Designing a minibinder for a PIN family protein

How can a small protein grip a surface where alanines and leucines lie among arginines, lysines and acidic groups? Burying nonpolar atoms is favorable, but a charge stripped of water needs a new partner. That is the problem posed by our target, a putative PIN family toxin component of a toxin-antitoxin system from Paraburkholderia.

Target sequence: MTGFQPQPSSAALSVVLDSNVWLDILVFDDPHTRPIRAALESGALRALIDARCLAELTHVLDYPHLAQRGVEKADALASVSRLADLIVQPALPDDARPLPLCRDRDDQKFLELARASGAAWLVSKDRAVLKLAKRMARDFGFRVATPGAFIDETGLAAAQSACA

The binder has 67 residues, forming two helices joined by a loop.

Starting sequence: SPEYEREVEELQAHMLRVIDEFYDYRKEKGLAGDPRLGPGFDPVAEQHYEKELAEIHRRLAALAAAQ

Computed backbone of the complex, before any changes:
Amino acid sequence: MTGFQPQPSSAALSVVLDSNVWLDILVFDDPHTRPIRAALESGALRALIDARCLAELTHVLDYPHLAQRGVEKADALASVSRLADLIVQPALPDDARPLPLCRDRDDQKFLELARASGAAWLVSKDRAVLKLAKRMARDFGFRVATPGAFIDETGLAAAQSACA
Amino acid sequence: SPEYEREVEELQAHMLRVIDEFYDYRKEKGLAGDPRLGPGFDPVAEQHYEKELAEIHRRLAALAAAQ
């Protein structure tokens, strides 16, 4: 296998991030998620977001305990617009295979986005989402993992060394 | 350029207004998390907001590429 495929790096590793992972990157600058941020900046990851997920994130940024951390909502939104592709989801066909329901109903939209966008990964810290990981991989073709597991499995920390 | 910065600011302000309208629409219609699970789900309305946001995003990307 030759292994060099110019197209894969520009769209190779598509990912959906739940809102808490976005907040770790945008508001908290969490060292644990810095390899993800670096990969988004370099283009090694292609983040995908839709209107519902963007609306939630934008609204959460207005929460007082997040707003007081000094990140301007407009700046955070500009970062998301730069780092992610905004996806318009097609209407589901009548015979579409139903996704399993997540016990945390607020997180169902991330599963639907990952399916509809063809993302390779959904990165989430939510236990209810993570419990569905095996079924998502088996039946719907995308992986679900915590940020740490995602970074380990994709080798993002090693790729980041080029940014010294 | 001052013209580029003004256009970006106007598009970002427009995007925020559309996001706020969409959020308010979903809240007013009793949609919880995934709109497809709520009793007030209307796919035509959802598509309208999605397309409007995608167009604003596309225009922002086009402006950035022209720099």

Every structure and binding outcome here comes from prediction, and none has been measured. Each mutant is compared with the parent sequence, the best design so far, and all mutations are in the binder.

Problem. What do p.Gln12Asn and p.Met15Gln do in the first helix?

Solution. Predicted affinity is far lower. Position 12 grazes target Ala78 either way. Binder Met15 rests against target Leu77, whereas glutamine hydrogen-bonds to target Ser81, and binder Leu16 also leaves Leu77. The polar bond seems a poor trade for nonpolar packing.

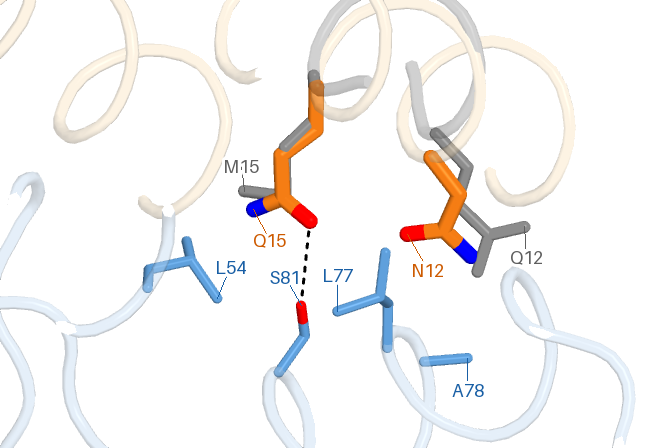
Mutations p.Gln12Asn and p.Met15Gln near target Leu77, Ala78 and Ser81, with old side chains gray, new ones orange and target residues blue. Dashes in these pictures mark polar contacts in a single prediction; only those that persist from model to model count as bonds in the text.

Problem. Suppose we combine p.Leu16Asp and p.Tyr23Glu in the first helix with p.Asp34Tyr in the loop?

Solution. The mutant ranks far lower and cannot be placed reliably. The original residues meet target Leu77, His59 and Gln108, respectively. Putting a carboxylate beside that leucine may be costly, though no mutation is tested alone.

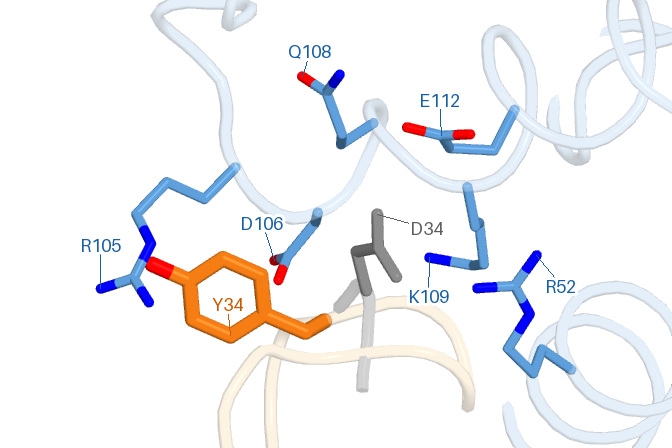
Mutation p.Asp34Tyr, overlaid on the parent pose, near target Gln108 and Glu112.

Problem. How do p.Phe22His and p.Arg26Met fare in the first helix?

Solution. Predicted affinity is much lower, and the pose is uncertain. Binder Phe22 covers target Ala51, Arg52 and Ala55, while binder Arg26 only brushes Arg52. A smaller, more polar ring may cover this patch poorly.

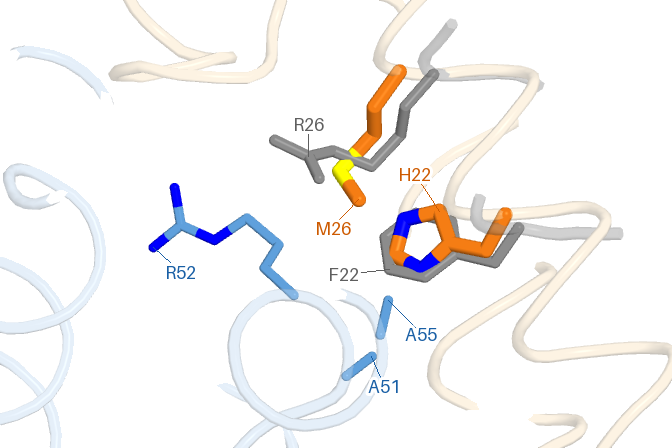
Mutations p.Phe22His and p.Arg26Met beside target Ala51, Arg52 and Ala55.

Problem. What about p.Phe22Leu alone?

Solution. It ranks far lower, with no dependable pose. Leucine is still hydrophobic, so the patch apparently needs the reach or flat face of a ring.

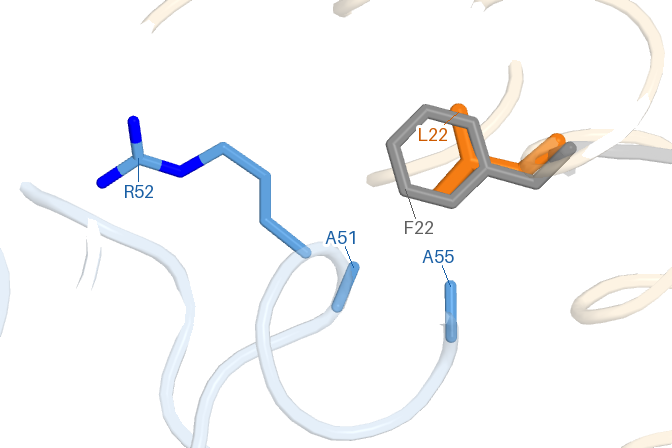
Mutation p.Phe22Leu beside target Ala51, Arg52 and Ala55.

Problem. In the second helix, what follows from p.Glu50Met?

Solution. Predicted affinity is far lower, and placement is unreliable. Binder Glu50 touches target Ala51 and Val88 near the negative Asp50. Removing its charge ought to ease repulsion, so the contacts do not explain this result.

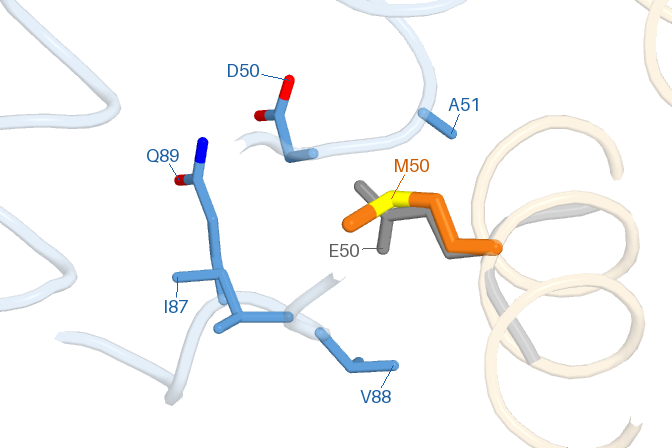
Mutation p.Glu50Met near target Asp50, Ala51 and Val88.

Problem. What happens with p.Phe22Tyr, p.Asp34Gly and, late in the second helix, p.Ala64Gln?

Solution. This mutant ranks higher and becomes the parent sequence. Tyrosine keeps the ring's contacts, glycine removes an acid near target Glu112, and glutamine skims target Ala78, Ser81 and Arg82. Binder Arg36 swaps its salt bridge to Glu112 for a backbone hydrogen bond. Reduced repulsion may help, but credit belongs to the combination.

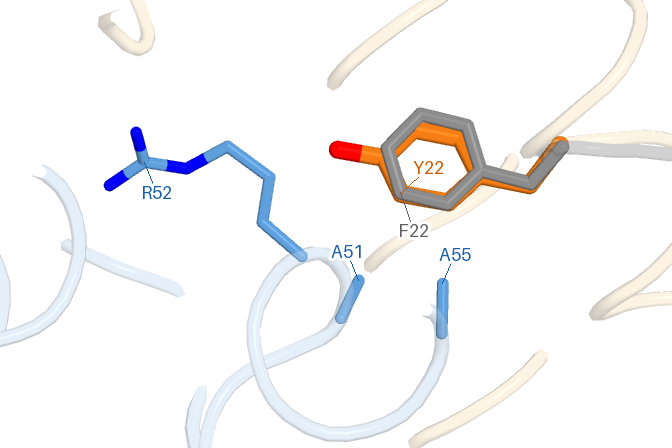
Mutation p.Phe22Tyr beside target Ala51, Arg52 and Ala55.

Problem. How does a mutant spanning both helices and the loop fare, with p.Tyr22Val, p.Arg36Trp and p.His57Trp?

Solution. Its predicted affinity is far lower. The pose shifts, valine makes no lasting contact, and binder Trp36 takes over the tyrosine's patch, giving up the bond to target Glu112. Binder Trp57 adds target Ile49, Leu54 and Val80 but loses a bond to the Leu86 backbone. The extra packing apparently cannot repay these losses.

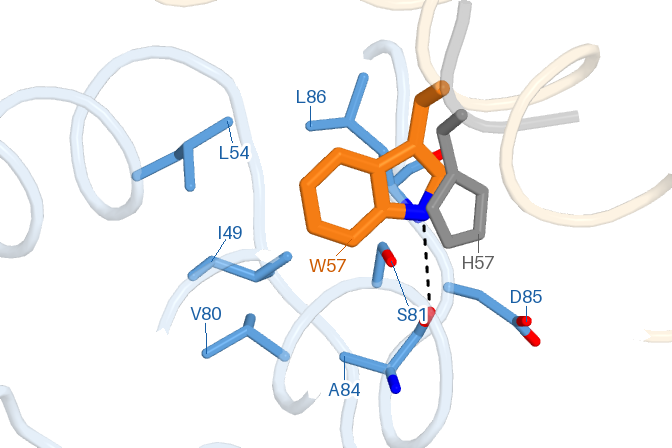
Mutation p.His57Trp among target Ile49, Leu54, Val80 and Leu86.

Problem. What if p.Glu50Met comes with nearby p.Leu53Ile?

Solution. The pair ranks far lower. Position 50 moves from target Val88 to Ala51, which position 53 touches before and after. Methionine again looks unsuitable, although isoleucine's weaker preference for helices could contribute.

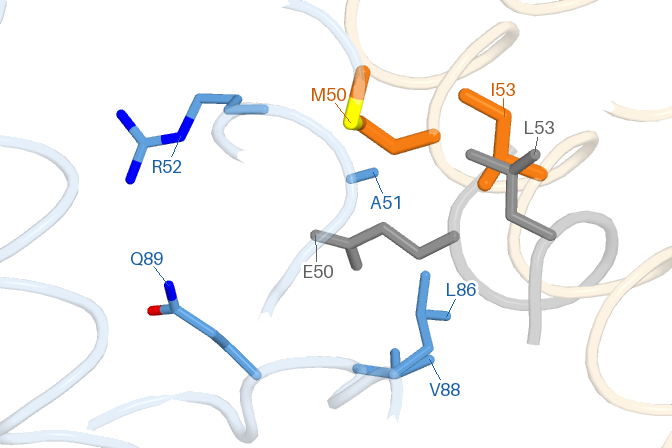
Mutations p.Glu50Met and p.Leu53Ile near target Ala51 and Val88.

Problem. What do we expect from p.Gln12Lys, p.Gly33Tyr in the loop and p.Leu60Lys in the second helix?

Solution. Predicted affinity is much lower, with no trustworthy pose. The original residues lightly touch target Ala74, Lys109 and Ser81, respectively, among others. Such faint contacts explain little, though tyrosine might crowd the loop.

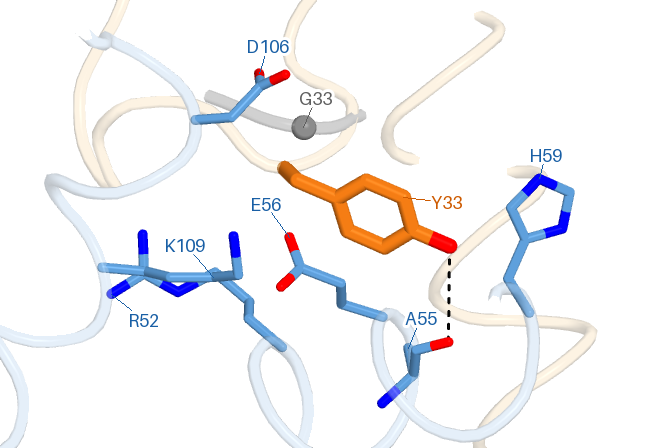
Mutation p.Gly33Tyr near target Glu56, Asp106 and Lys109.

Problem. What if p.Glu50Gly removes that side chain altogether?

Solution. Predicted affinity is higher, and the mutation is carried forward. Glycine only grazes target Val88, and the binder resettles: its Gln12, Met15 and Tyr23 gain target Ala74, Leu77 and Ala55, respectively, while its Leu16 and Arg36 lose contacts. Since neutral methionine fares poorly here, small size probably matters more than losing the charge.

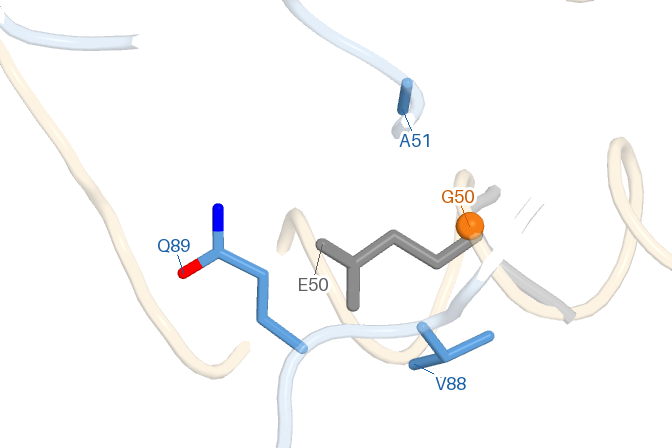
Mutation p.Glu50Gly near target Ala51, Val88 and Gln89.

Problem. What does p.Gln64Arg do near the binder's end?

Solution. The ranking is about unchanged, so the parent sequence stays. Both side chains lie against target Arg82, and hydrogen bonding moves from the target backbone at Ala78 and Arg82 to that at Ser81, seemingly an even exchange.

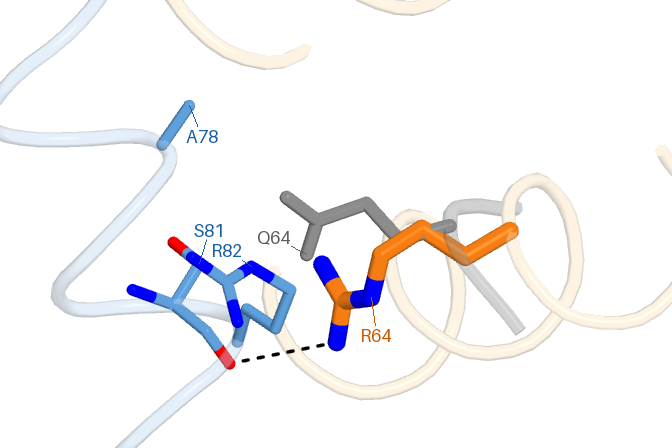
Mutation p.Gln64Arg beside target Ala78, Ser81 and Arg82.

Problem. How about p.Ile19Glu and p.Tyr22Trp in the first helix, with p.Glu46Leu in the second?

Solution. This mutant ranks far lower and finds no reliable pose. Binder Ile19 sits on target Leu54, Ala55 and Thr58, where burying a charge is probably expensive. Tryptophan may also be too bulky, and removing binder Glu46 from near target Asp50 does not rescue the set.

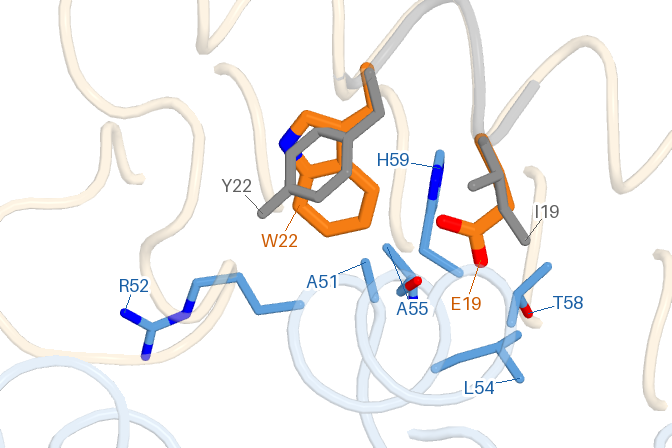
Mutations p.Ile19Glu and p.Tyr22Trp, overlaid on the parent pose, near target Arg52, Leu54, Ala55 and Thr58.

Problem. Suppose the reversions p.Tyr22Phe and p.Gly50Glu accompany p.Pro35Arg in the loop?

Solution. Predicted affinity is lower. The ring keeps its partners, position 35 moves from target His59 to Gln108, and glutamate returns to target Val88. As the pose shifts, binder Met15 loses target Leu77 and binder Arg36 its salt bridge to target Glu56. Renewed bulk at position 50 may contribute.

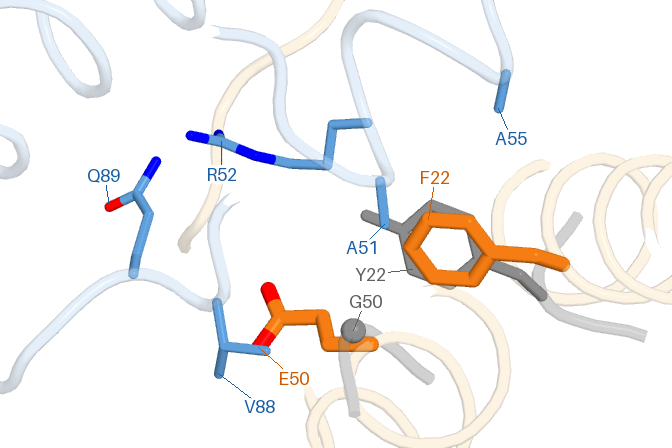
Mutations p.Tyr22Phe and p.Gly50Glu near target Ala51, Arg52 and Val88.

Problem. Where do p.Arg36Asn and p.Gly38Ala in the loop, plus p.Glu46Leu, leave us?

Solution. The mutant ranks far lower. Binder Arg36 forms salt bridges with target Glu56, Asp104 and Asp107, which neutral asparagine replaces with a hydrogen bond to target Arg52 in a shifted pose. Position 38 loses its backbone bond to target Asp106, and position 46 disengages. Dismantling this polar network is a plausible cause.

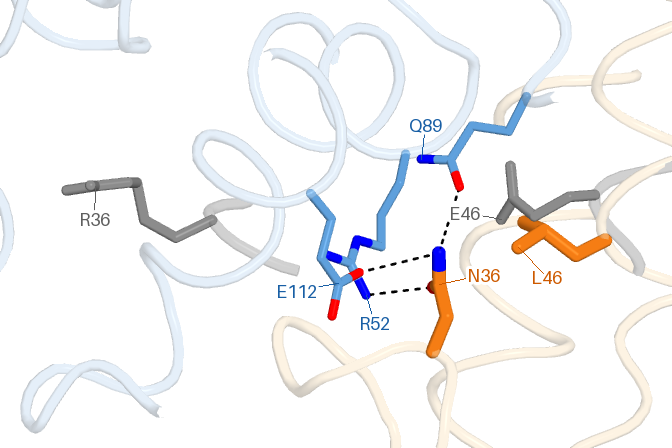
Mutations p.Arg36Asn and p.Glu46Leu near target Arg52, Gln89 and Glu112, with the parent overlaid on the new pose.

Problem. What comes of p.Pro35Ser, with p.Glu9Arg in the first helix and p.Pro43Leu in the second?

Solution. Predicted affinity is higher, giving a new parent sequence. Position 9 has no stable contact either way. In a shifted pose, binder Ser35 hydrogen-bonds to target Glu112, and binder Leu43 reaches target Gln89, Pro90 and Ala91, where proline had no hold. The loop backbone gains bonds to target Lys109 and Arg52. Replacing the rigid prolines may allow a closer fit.

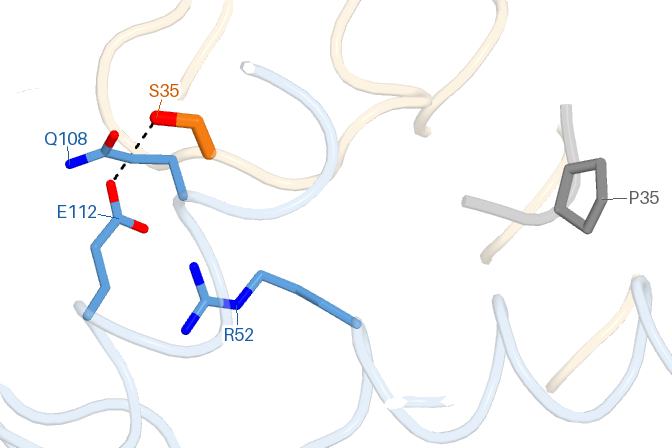
Mutation p.Pro35Ser near target Arg52, Gln108 and Glu112, with the parent overlaid on the new pose.

Problem. How do p.Ile19Tyr, p.Gly33Trp and p.Arg36Glu fare together?

Solution. They rank far lower. The binder moves, its Tyr19 sliding toward target Ala51 and Arg52 and its Trp33 spreading over target Leu23, Val60, Tyr63 and their neighbors. Position 36 loses its bonds to target Gln89, Pro90 and Glu112. The new patch apparently fails to compensate for the disrupted one.

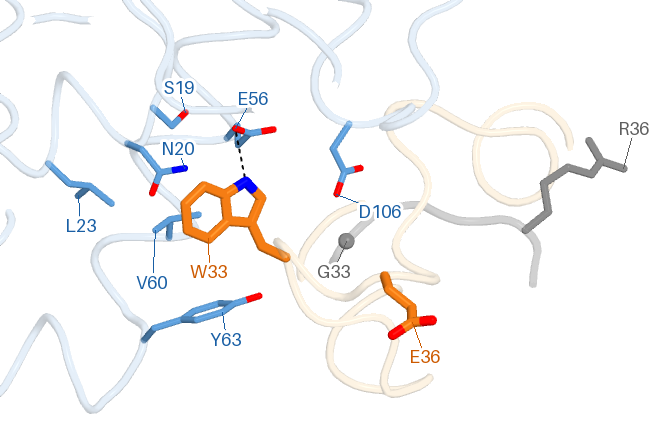
Mutations p.Gly33Trp and p.Arg36Glu with target Leu23, Glu56, Val60 and Tyr63, the parent overlaid on the new pose.

Problem. What about p.Leu16Glu, with p.Gln47Leu and p.Ala61Asn in the second helix?

Solution. Predicted affinity is much lower. Binder Glu16 gains a salt bridge to target Lys73 but holds its charge beside Leu77. Position 47 loses its bond to the target Gln89 backbone, while position 61 stays marginal. Shedding water from the acid and losing that bond may outweigh the bridge.

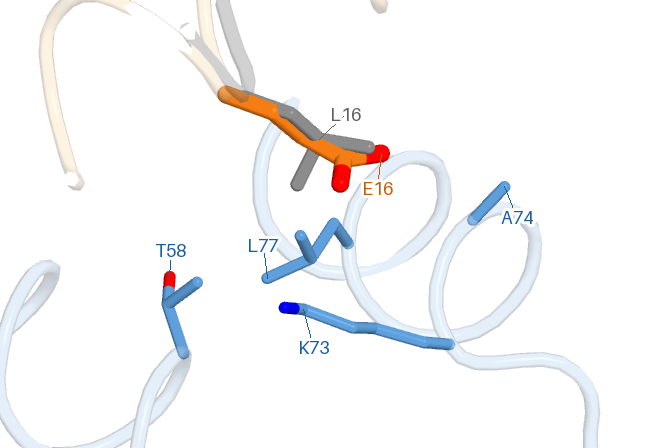
Mutation p.Leu16Glu beside target Lys73 and Leu77.

Problem. What results from p.Tyr23Leu with p.Gly34Asp?

Solution. The mutant ranks higher, and both mutations are kept. Binder Leu23 retains target Ala55 and releases His59. Binder Asp34 makes no lasting contact, but its neighbor Ser35 takes over the backbone bond to target Arg52 and adds a bond to the Arg105 backbone. The rearranged loop may now accommodate the acid, though neither mutation is isolated.

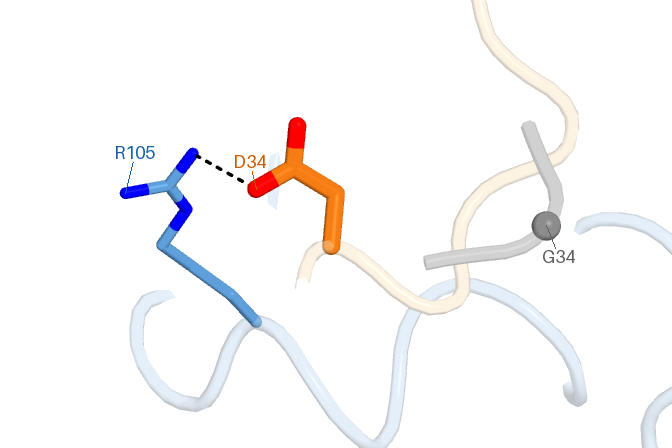
Mutation p.Gly34Asp near target Arg105, with the parent overlaid on the new pose.

This last mutant is the best design overall, with a predicted affinity far higher than the start and a confidently modelled interface.

Final sequence: SPEYEREVRELQAHMLRVIDEYLDYRKEKGLAGDSRLGPGFDLVAEQHYGKELAEIHRRLAALQAAQ

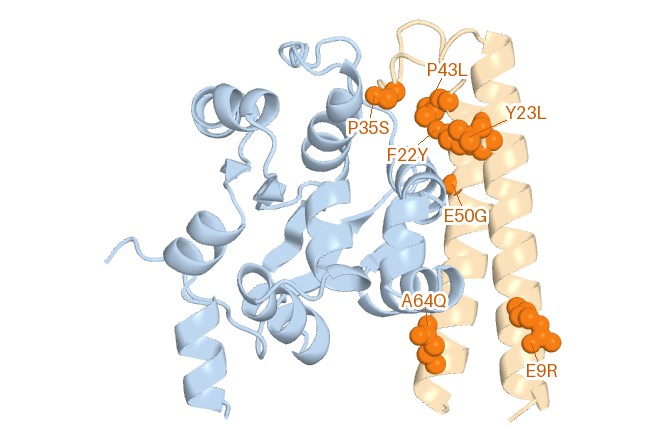
The final complex, with the target pale blue, the binder pale orange and side chains that differ from the start as orange spheres.

What, then, does this target want? In the first helix, the predictions favor nonpolar side chains at binder positions 15, 16, 19 and 23, facing target Leu54, Ala55, Thr58 and Leu77, with tyrosine or phenylalanine at 22 over target Ala51 and Arg52. In the second, they favor glycine at 50. The best model also places binder Leu43 on target Ala91 and binder Leu53 and His57 on target Leu86, while binder Gln47, His57 and Gln64 hydrogen-bond to the target backbone. Arginine serves about equally at 64. In the loop, the favored designs carry a small hydrogen-bonding serine at 35 and keep arginine at 36.

The predictions disfavor leucine at binder position 22 and methionine at 50. Less certainly, because these mutations come in groups, they argue against acids at 16, 19, 23 or 36, a polar residue at 15 and large aromatic rings at 33.